# Antibody designs against ThiS

The target was thiamine biosynthesis protein ThiS from Saganbacteria.

Target sequence: MKIIVNGKEYQFEKELTVFTLLQYFNLNPYRIVVQINESEVVPKESFQKYKVKNGDRVEFVKFMAGG

Starting antibody Fv, numbered sequentially along each chain: VH: QVQLVQSGAEVKKPGSSVKVSCKASGGTFKRMVISWVRQAPGQGLEWMGWILVYFNYTNYAQKFQGRVIITADESSNTAYMELNSLKSEDTAVYYCAKRSFVFVDGNDPGEDGDSMIWGQGTMVTVSS VL: DIVLTQTPLSLPVSLGDQASISCRSSQSLDDDDGDTYLHWYLQKPGQSPKLLIYKVSNRASGVPDRFSGSGSGTDFTLKISRVEAEDLGVYFCSQIDEHGRITFGAGTKLELK

Folding the sequences together gives this model.
């Protein structure tokens, strides 16, 4: 499966959810906002069940404190 | 360096609406999170909501849900806050403030997170 | 919602005094990634608030080293080692939760005796 994460191409052998993708990057989901294909923001409660598809563009950000 | 310049003071009647603008100069507007915070005379700070411009994604404080609309126009580098059904207790100074986010998958440089930038404030007076 | 309780609400001082302001959170602000999103702002009379300290103990750019922040969990403190006239105003603590929602303390007015 080939996806673009924050503008960079990644290839995975397994099917991924948003949650398992965040685990691959060793990220805690608490302060993460995820957008798929420049339109859909994935609700936090959907992270574990939202399946990432081949060709998806995934963007995720962490809020910075203070500015 | 980033500056936020807000629209001028307004006097409004109860039941009307106000739309305050916040124009950013400097920095990259698309990479900003614009928060709106108000301060009633002699009172503390009250967060109203923010917009993550990059995702066009808003989050509103529960108190203002259904009454506030926060938008951003990338072509003019301007964020807006519209507050509907105004009451006298909505009399306050309304601030916009910029904060940053970072892409968490690598070396995307965030903006300077240790110098949160505030607009000059917009006085909105609600009186009959 | 996370409530921040500041004490005292008014802090009268003489110039040169040490000052200490408390901010207590209704629930722990500790984050699994080791960050605590507890911040301090100073609002001088007639001005917009300005960031003073971010993430508990980090001074914002241009903030003198007489300002220090500390704390963890639910208890946080801002200290000023020697109060100067330019330090007078209202100090607010704030926090950002895991959903990006922001709350502020009620403020502490630092004023001359």
């Amino acid at each position: 499966m080939k996806i673009i994460v924050n503008g960079k191409e990644y290839q995975f052998e397994k099917e991924l959810t948003v949650f398992t993708l965040l685990q691959y990057f060793n990220l805690n989901p608490y302060r993460i906002v995820v957008q798929i294909n420049e339109s859909e923001v994935v609700p936090k409660e959907s992270f574990q069940k939202y399946k990432v598809k081949n060709g998806d563009r995934v963007e995720f950000v962490k809020f910075m404190a203070g500015g | 360096q980033v500056q936020l310049v807000q629209s001028g003071a307004e006097v409004k009647k109860p039941g009307s609406s106000v739309k305050v603008s916040c124009k950013a100069s400097g920095g990259t507007f698309k990479r900003m999170v614009i928060s709106w915070v108000r301060q009633a005379p002699g009172q503390g700070l009250e967060w109203m909501g923010w917009i993550l411009v990059y995702f066009n994604y808003t989050n509103y404080a529960q108190k203002f849900q259904g009454r506030v609309i926060i938008t951003a126009d990338e072509s003019s580098n301007t964020a807006y806050m519209e507050l509907n059904s105004l009451k006298s207790e909505d009399t306050a100074v309304y601030y916009c403030a910029k904060r940053s986010f970072v892409f968490v998958d690598g070396n995307d440089p965030g903006e300077d997170g240790d110098s949160m930038i505030w607009g000059q404030g917009t006085m909105v007076t609600v009186s009959s | 919602d996370i409530v921040l309780t500041q004490t005292p609400l008014s802090l009268p001082v003489s110039l040169g005094d040490q000052a200490s302001i408390s901010c207590r959170s209704s629930q722990s602000l500790d984050d699994d990634d080791g960050d605590t999103y507890l911040h301090w702002y100073l609002q001088k009379p007639g001005q917009s608030p300005k960031l003073l300290i971010y993430k508990v103990s980090n001074r914002a750019s241009g903030v003198p080293d007489r300002f220090s922040g500390s704390g963890s969990g639910t208890d946080f403190t801002l200290k000023i080692s020697r109060v100067e006239a330019e330090d007078l105003g209202v100090y607010f603590c704030s926090q950002i939760d895991e959903h990006g929602r922001i709350t502020f303390g009620a403020g502490t007015k630092l004023e001359l005796k």

The structures and binding effects below came from a predictive model, so they are plausible estimates rather than measurements.

Design 1. The heavy chain received arginine in place of Tyr57, which lay against target Val33 and Val41 from CDR-H2, and tyrosine in place of Asp112, a CDR-H3 residue without a lasting contact. Predicted affinity fell sharply, and the starting antibody remained the working design. The variant could not be placed reliably on the target. A charge probably suited the two valines poorly, though either replacement could have been responsible.

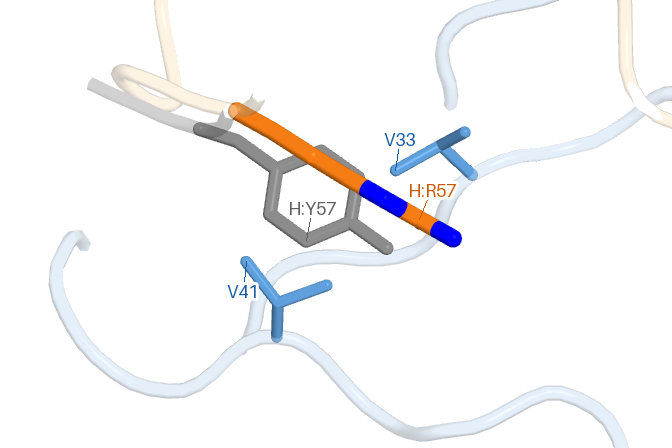
Arginine in place of heavy-chain Tyr57 near target Val33 and Val41, with the old side chain gray, the new one orange and target residues blue. Each close-up shows one of several predicted models, with close polar atoms joined by dashes; some don't hold up in repeat predictions, and the text doesn't count them.

Design 2. Asparagine went in place of heavy-chain Asp105, which rested on target Phe25. The modelled interaction was essentially unchanged, so the replacement was dropped. The neutral amide kept that contact and hydrogen-bonded to target Asn6, while heavy-chain Asn107 reached target Asn6 and Lys8. These extra contacts apparently counted for little.

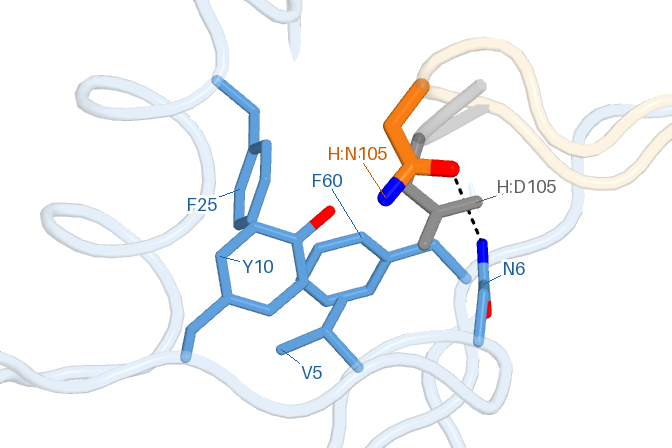
Asparagine in place of heavy-chain Asp105, with target Asn6, Tyr10 and Phe25.

Design 3. This design had leucine in place of heavy-chain Ser100, whose backbone bonded to that of target Met64, and aspartate in place of light-chain Glu98, which touched target Tyr30. Predicted affinity held level, and neither was kept. Leu100 had no persistent partner, and heavy-chain Phe55 lost its bond to target Gln35. Asp98 stayed against Tyr30 and added a backbone hydrogen bond to target Lys44, so gains and losses may have cancelled.

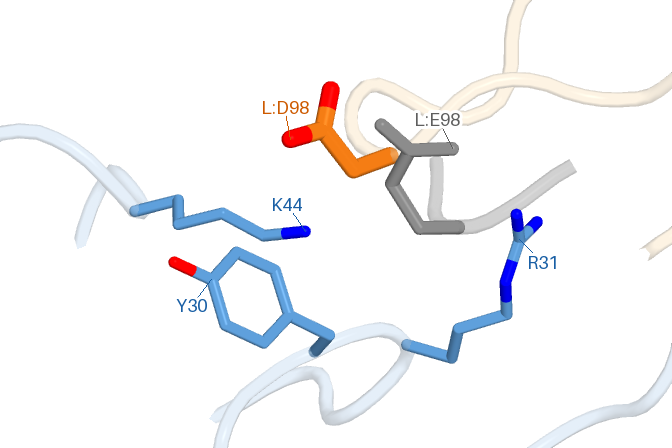
Aspartate in place of light-chain Glu98, with target Tyr30, Arg31 and Lys44.

Design 4. Leucine was put in place of heavy-chain Phe55, which covered target Val33, Gln35, Val41, Glu59 and Val61 and bonded to Gln35 through its backbone. Glutamate also went in place of the unengaged heavy-chain Asp112. The result was a comparable predicted binder, and the working design stood. Leu55 gave up Val41 and Glu59 but retained the rest, while Glu112 grazed target Met64. A smaller hydrophobic side chain seemed sufficient on these target strands.

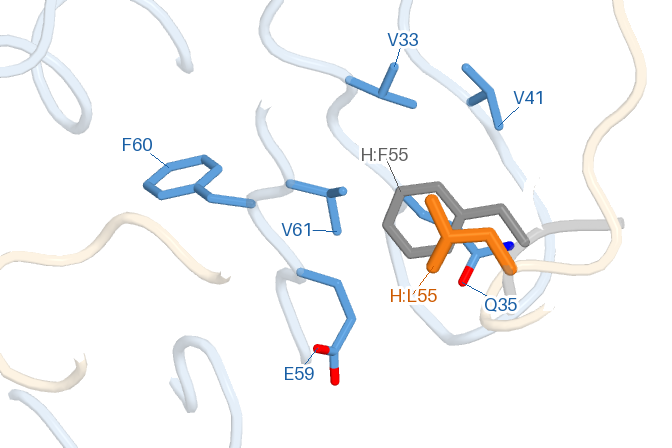
Leucine in place of heavy-chain Phe55, with target Val33, Gln35, Val41, Glu59 and Val61.

Design 5. Three heavy-chain replacements came together: arginine in place of Tyr54, which brushed target Glu59; leucine in place of Phe103, which lay on target Val61; and isoleucine in place of Met116, loosely beside target Gly66 and Gly67. Predicted affinity hardly moved, and none was adopted. Arg54 formed a salt bridge with Glu59 and Ile116 settled against the glycines, but Leu103 only skimmed Val61 and its surroundings, perhaps offsetting those gains.

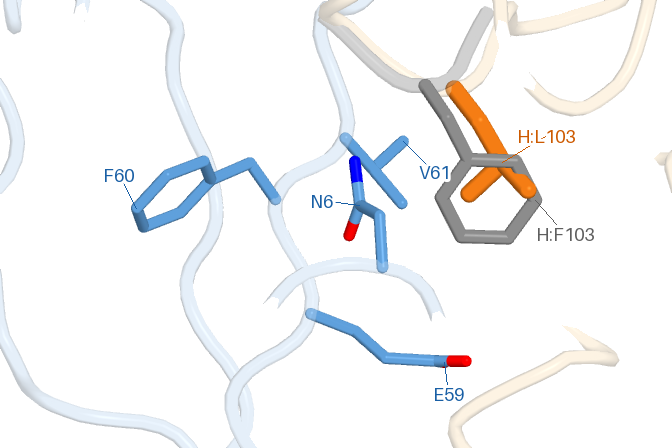
Leucine in place of heavy-chain Phe103, with target Asn6, Glu59, Phe60 and Val61.

Design 6. Serine in place of heavy-chain Phe55, the ring over the target's valines, was paired with leucine in place of light-chain Asp33, the salt-bridge partner of target Lys62. This was a much poorer predicted binder and was discarded. No dependable binding arrangement emerged. Small, polar serine probably could not cover the valines as phenylalanine and leucine had, although removing the salt bridge may also have contributed.

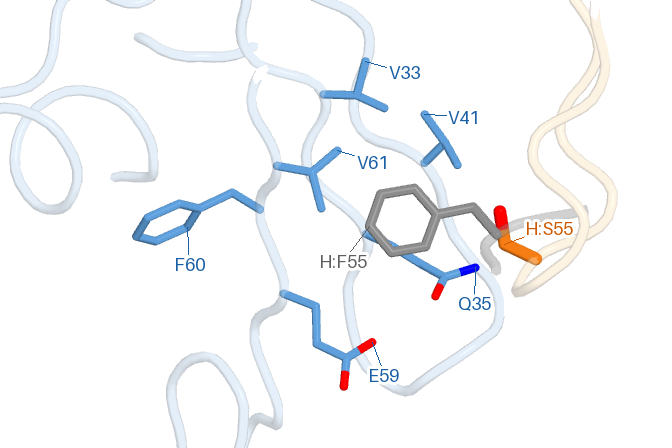
Serine in place of heavy-chain Phe55, overlaid on the earlier design's pose, with target Val33, Gln35, Val41 and Val61.

Design 7. The only replacement was alanine in place of heavy-chain Tyr57, the neighbour of target Val33 and Val41. The modelled interaction got weaker, so tyrosine stayed. Alanine lost Val33 and scarcely reached Val41. Together with design 1, this suggested that the site needed both bulk and a nonpolar face.

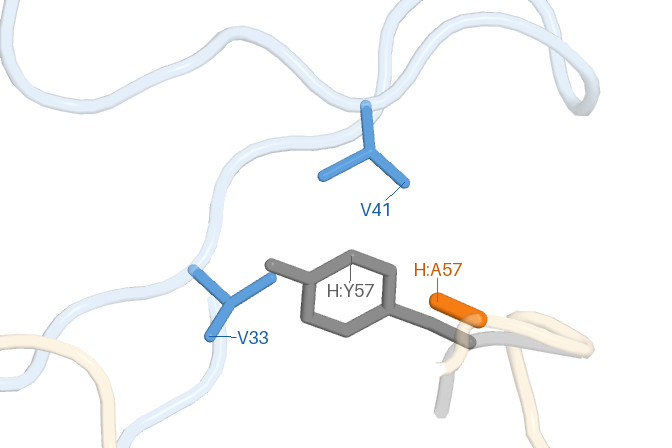
Alanine in place of heavy-chain Tyr57, with target Val33 and Val41.

Design 8. Tryptophan went in place of light-chain Tyr37, a CDR-L1 residue lying against target Arg31. Predicted affinity rose, and this became the working design. The larger ring kept Arg31 and also reached target Phe63, Met64 and Ala65, probably burying more surface by spanning two target segments. The gain came despite the loss of heavy-chain Phe55's bond to target Gln35 and light-chain Asp33's salt bridge to target Lys62, so neither appeared essential.

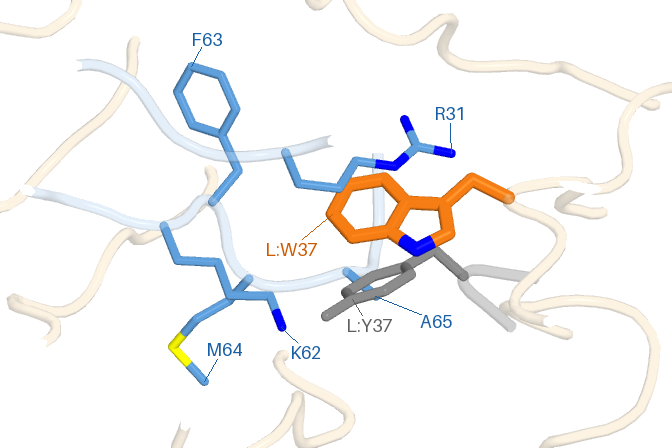
Tryptophan in place of light-chain Tyr37, with target Arg31, Phe63, Met64 and Ala65.

Design 9. Phenylalanine was tried in place of light-chain Ile102, in marginal contact with the target's last residue, Gly67. The modelled interaction stayed much the same, and isoleucine was retained. The ring found no regular partner, which probably explained its indifference. In the heavy chain, Phe103 gained target Glu59, while Asp105 and Asp112 left target Asn6 and Met64, respectively.

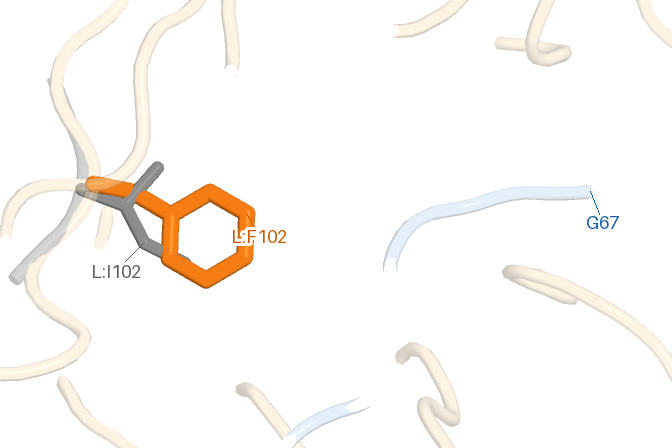
Phenylalanine in place of light-chain Ile102, with target Gly67.

Design 10. Aspartate went in place of heavy-chain Val102, which touched target Met64 and paired backbones with target Lys62. Glutamine went in place of light-chain Asp97, whose backbone bonded to target Arg31. Predicted affinity fell, and both were rejected. Asp102 preserved the backbone pairing but lost Met64, and Gln97 lost the Arg31 bond. Either loss could have outweighed the new bonds that light-chain Glu98 and His99 made around target Tyr30 and Lys44.

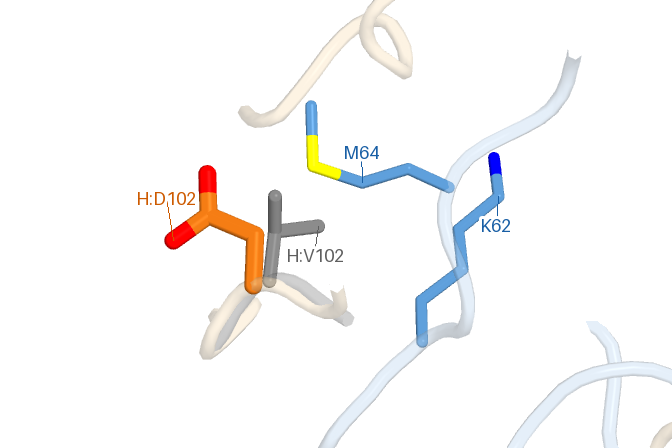
Aspartate in place of heavy-chain Val102, with target Lys62 and Met64.

Design 11. The heavy chain took tyrosine in place of Phe101, which met target Val61 and Phe63, and glutamate in place of Asp105, then beside target Asn6. The light chain took tryptophan in place of His39, at the edge of target Gly66 and Gly67. The combination was a poorer predicted binder and was set aside. Tyr101 kept both partners, Glu105 added target Phe25 and a hydrogen bond to target Tyr10, and Trp39 met target Ala65 and Gly66. Light-chain Leu51 lost Gly66, possibly through crowding, but the contacts did not clearly explain the decline.

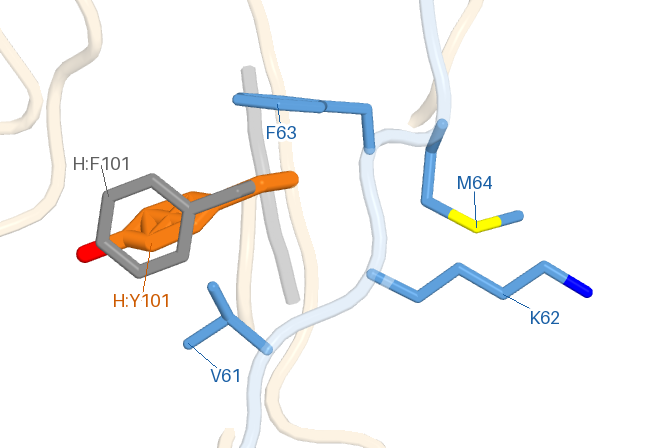
Tyrosine in place of heavy-chain Phe101, with target Val61 and Phe63.

Design 12. The light chain received proline in place of Asp32, faintly touching target Asn28 and Tyr30, and asparagine in place of framework Tyr54, faintly touching target Gly66. The modelled interaction got stronger, and both entered the working design. Pro32 sat against the Tyr30 ring, while Asn54 hydrogen-bonded to the backbone of target Gly67. Glycine leaves its backbone exposed, which plausibly suited a small amide, but the two contributions could not be separated.

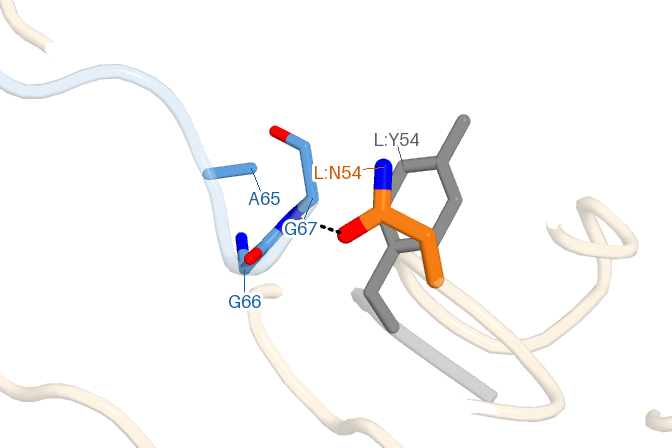
Asparagine in place of light-chain Tyr54, with target Ala65, Gly66 and Gly67.

Design 13. The heavy chain received valine in place of Phe101, then touching target Val61, and glutamate in place of Val102, which engaged target Lys62 and Met64. Phenylalanine went in place of light-chain Ile96, whose backbone bonded to target Arg31. This was a better predicted binder, and all three were carried forward. Val101 met both Val61 and target Phe63. Glu102 kept the Lys62 backbone pairing and the Met64 contact, perhaps because it was longer than the aspartate of design 10. Phe96 kept its bond and lay against Arg31 and Phe63. Heavy-chain Arg99 also reached Phe63 as light-chain Trp37 left it. Closer enclosure of Phe63 was a likely reason, though no single replacement could be credited.

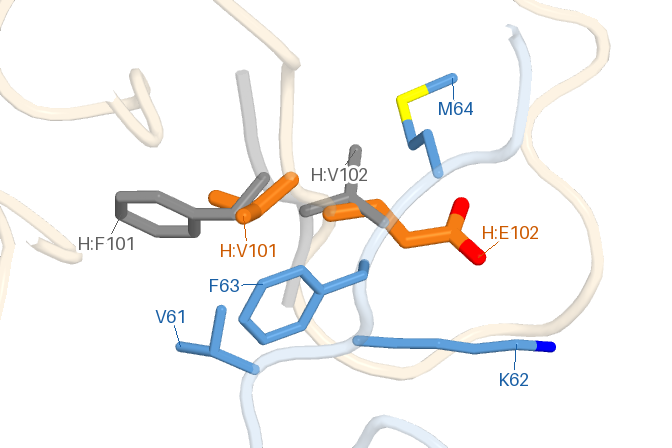
Valine in place of heavy-chain Phe101 and glutamate in place of heavy-chain Val102, with target Val61, Lys62, Phe63 and Met64.

Design 14. Glycine in place of heavy-chain Asp105, by now without a consistent contact, accompanied tyrosine in place of light-chain His99, which leaned on target Lys44. Predicted affinity showed no real change, and the working design was left alone. Gly105 just grazed target Lys8, and Tyr99 took over the Lys44 contact. Neither position seemed demanding.

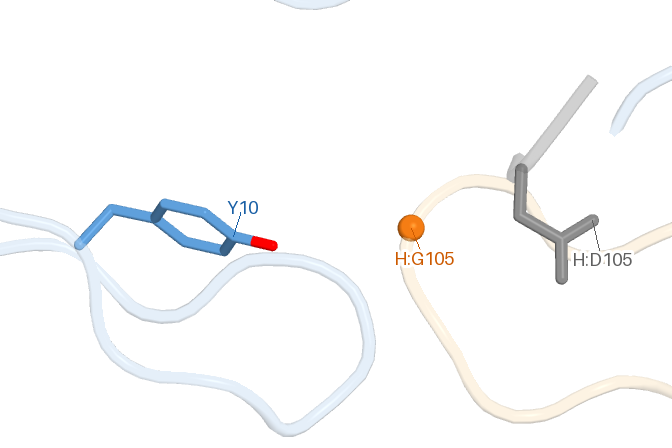
Glycine in place of heavy-chain Asp105, with the old binder overlaid on the new pose and target Tyr10 drawn.

Design 15. Aspartate went in place of heavy-chain Asn107, which had no stable partner. The light chain had tyrosine in place of Asn54, which bonded to the backbones of target Gly66 and Gly67, and valine in place of Glu98, which hydrogen-bonded to target Tyr30 and Arg31 and formed a salt bridge with target Lys44. The modelled interaction got weaker, and none was kept. Asp107 remained unengaged, Tyr54 lost the glycine bonds, and Val98 only rested on Tyr30. Light-chain Asp97 also lost its bond to Arg31. Stripping polar contacts from two sites probably caused the decline, in unknown shares.

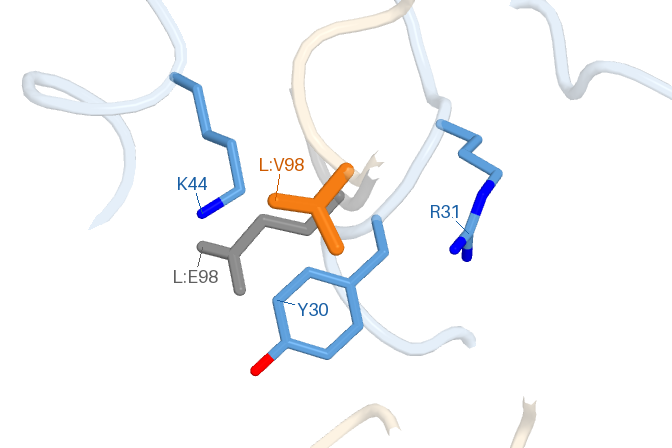
Valine in place of light-chain Glu98, with target Tyr30, Arg31 and Lys44.

Design 13 was the best overall, carrying heavy-chain Val101 and Glu102 and light-chain Pro32, Trp37, Asn54 and Phe96. It was a far better predicted binder than the starting antibody, with moderate confidence in its modelled interface.

Final sequence: VH: QVQLVQSGAEVKKPGSSVKVSCKASGGTFKRMVISWVRQAPGQGLEWMGWILVYFNYTNYAQKFQGRVIITADESSNTAYMELNSLKSEDTAVYYCAKRSVEFVDGNDPGEDGDSMIWGQGTMVTVSS VL: DIVLTQTPLSLPVSLGDQASISCRSSQSLDDPDGDTWLHWYLQKPGQSPKLLINKVSNRASGVPDRFSGSGSGTDFTLKISRVEAEDLGVYFCSQFDEHGRITFGAGTKLELK

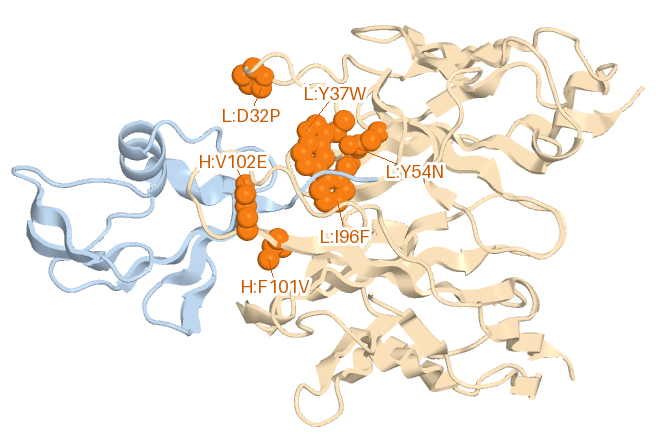
The final complex, with the target pale blue, the binder pale orange and side chains differing from the start as orange spheres.

The predictions favored hydrophobic cover for target Val33, Val41, Val61 and Phe63: phenylalanine or leucine at heavy-chain 55, tyrosine at 57, and a nonpolar residue at 101. Heavy-chain CDR-H3 paired with the target backbone at Lys62 and Met64, and position 102 apparently needed a side chain able to reach Met64. Large aromatics at light-chain 37 and 96 suited the surface between target Arg31 and residues 63 to 65, most clearly Trp37. The better designs also had light-chain proline at 32 against target Tyr30, an acid at 98 near target Lys44, and a small hydrogen-bond donor at 54 for the target's terminal glycines.

The predictions argued against shrinking heavy-chain Tyr57. More tentatively, because the replacements came in groups, they disfavored small polar or charged residues over the target's valines, bulky rings beside its terminal glycines, and loss of light-chain Asp97's backbone bond to target Arg31. Extra peripheral contacts, such as those from heavy-chain 105, brought no predicted gain.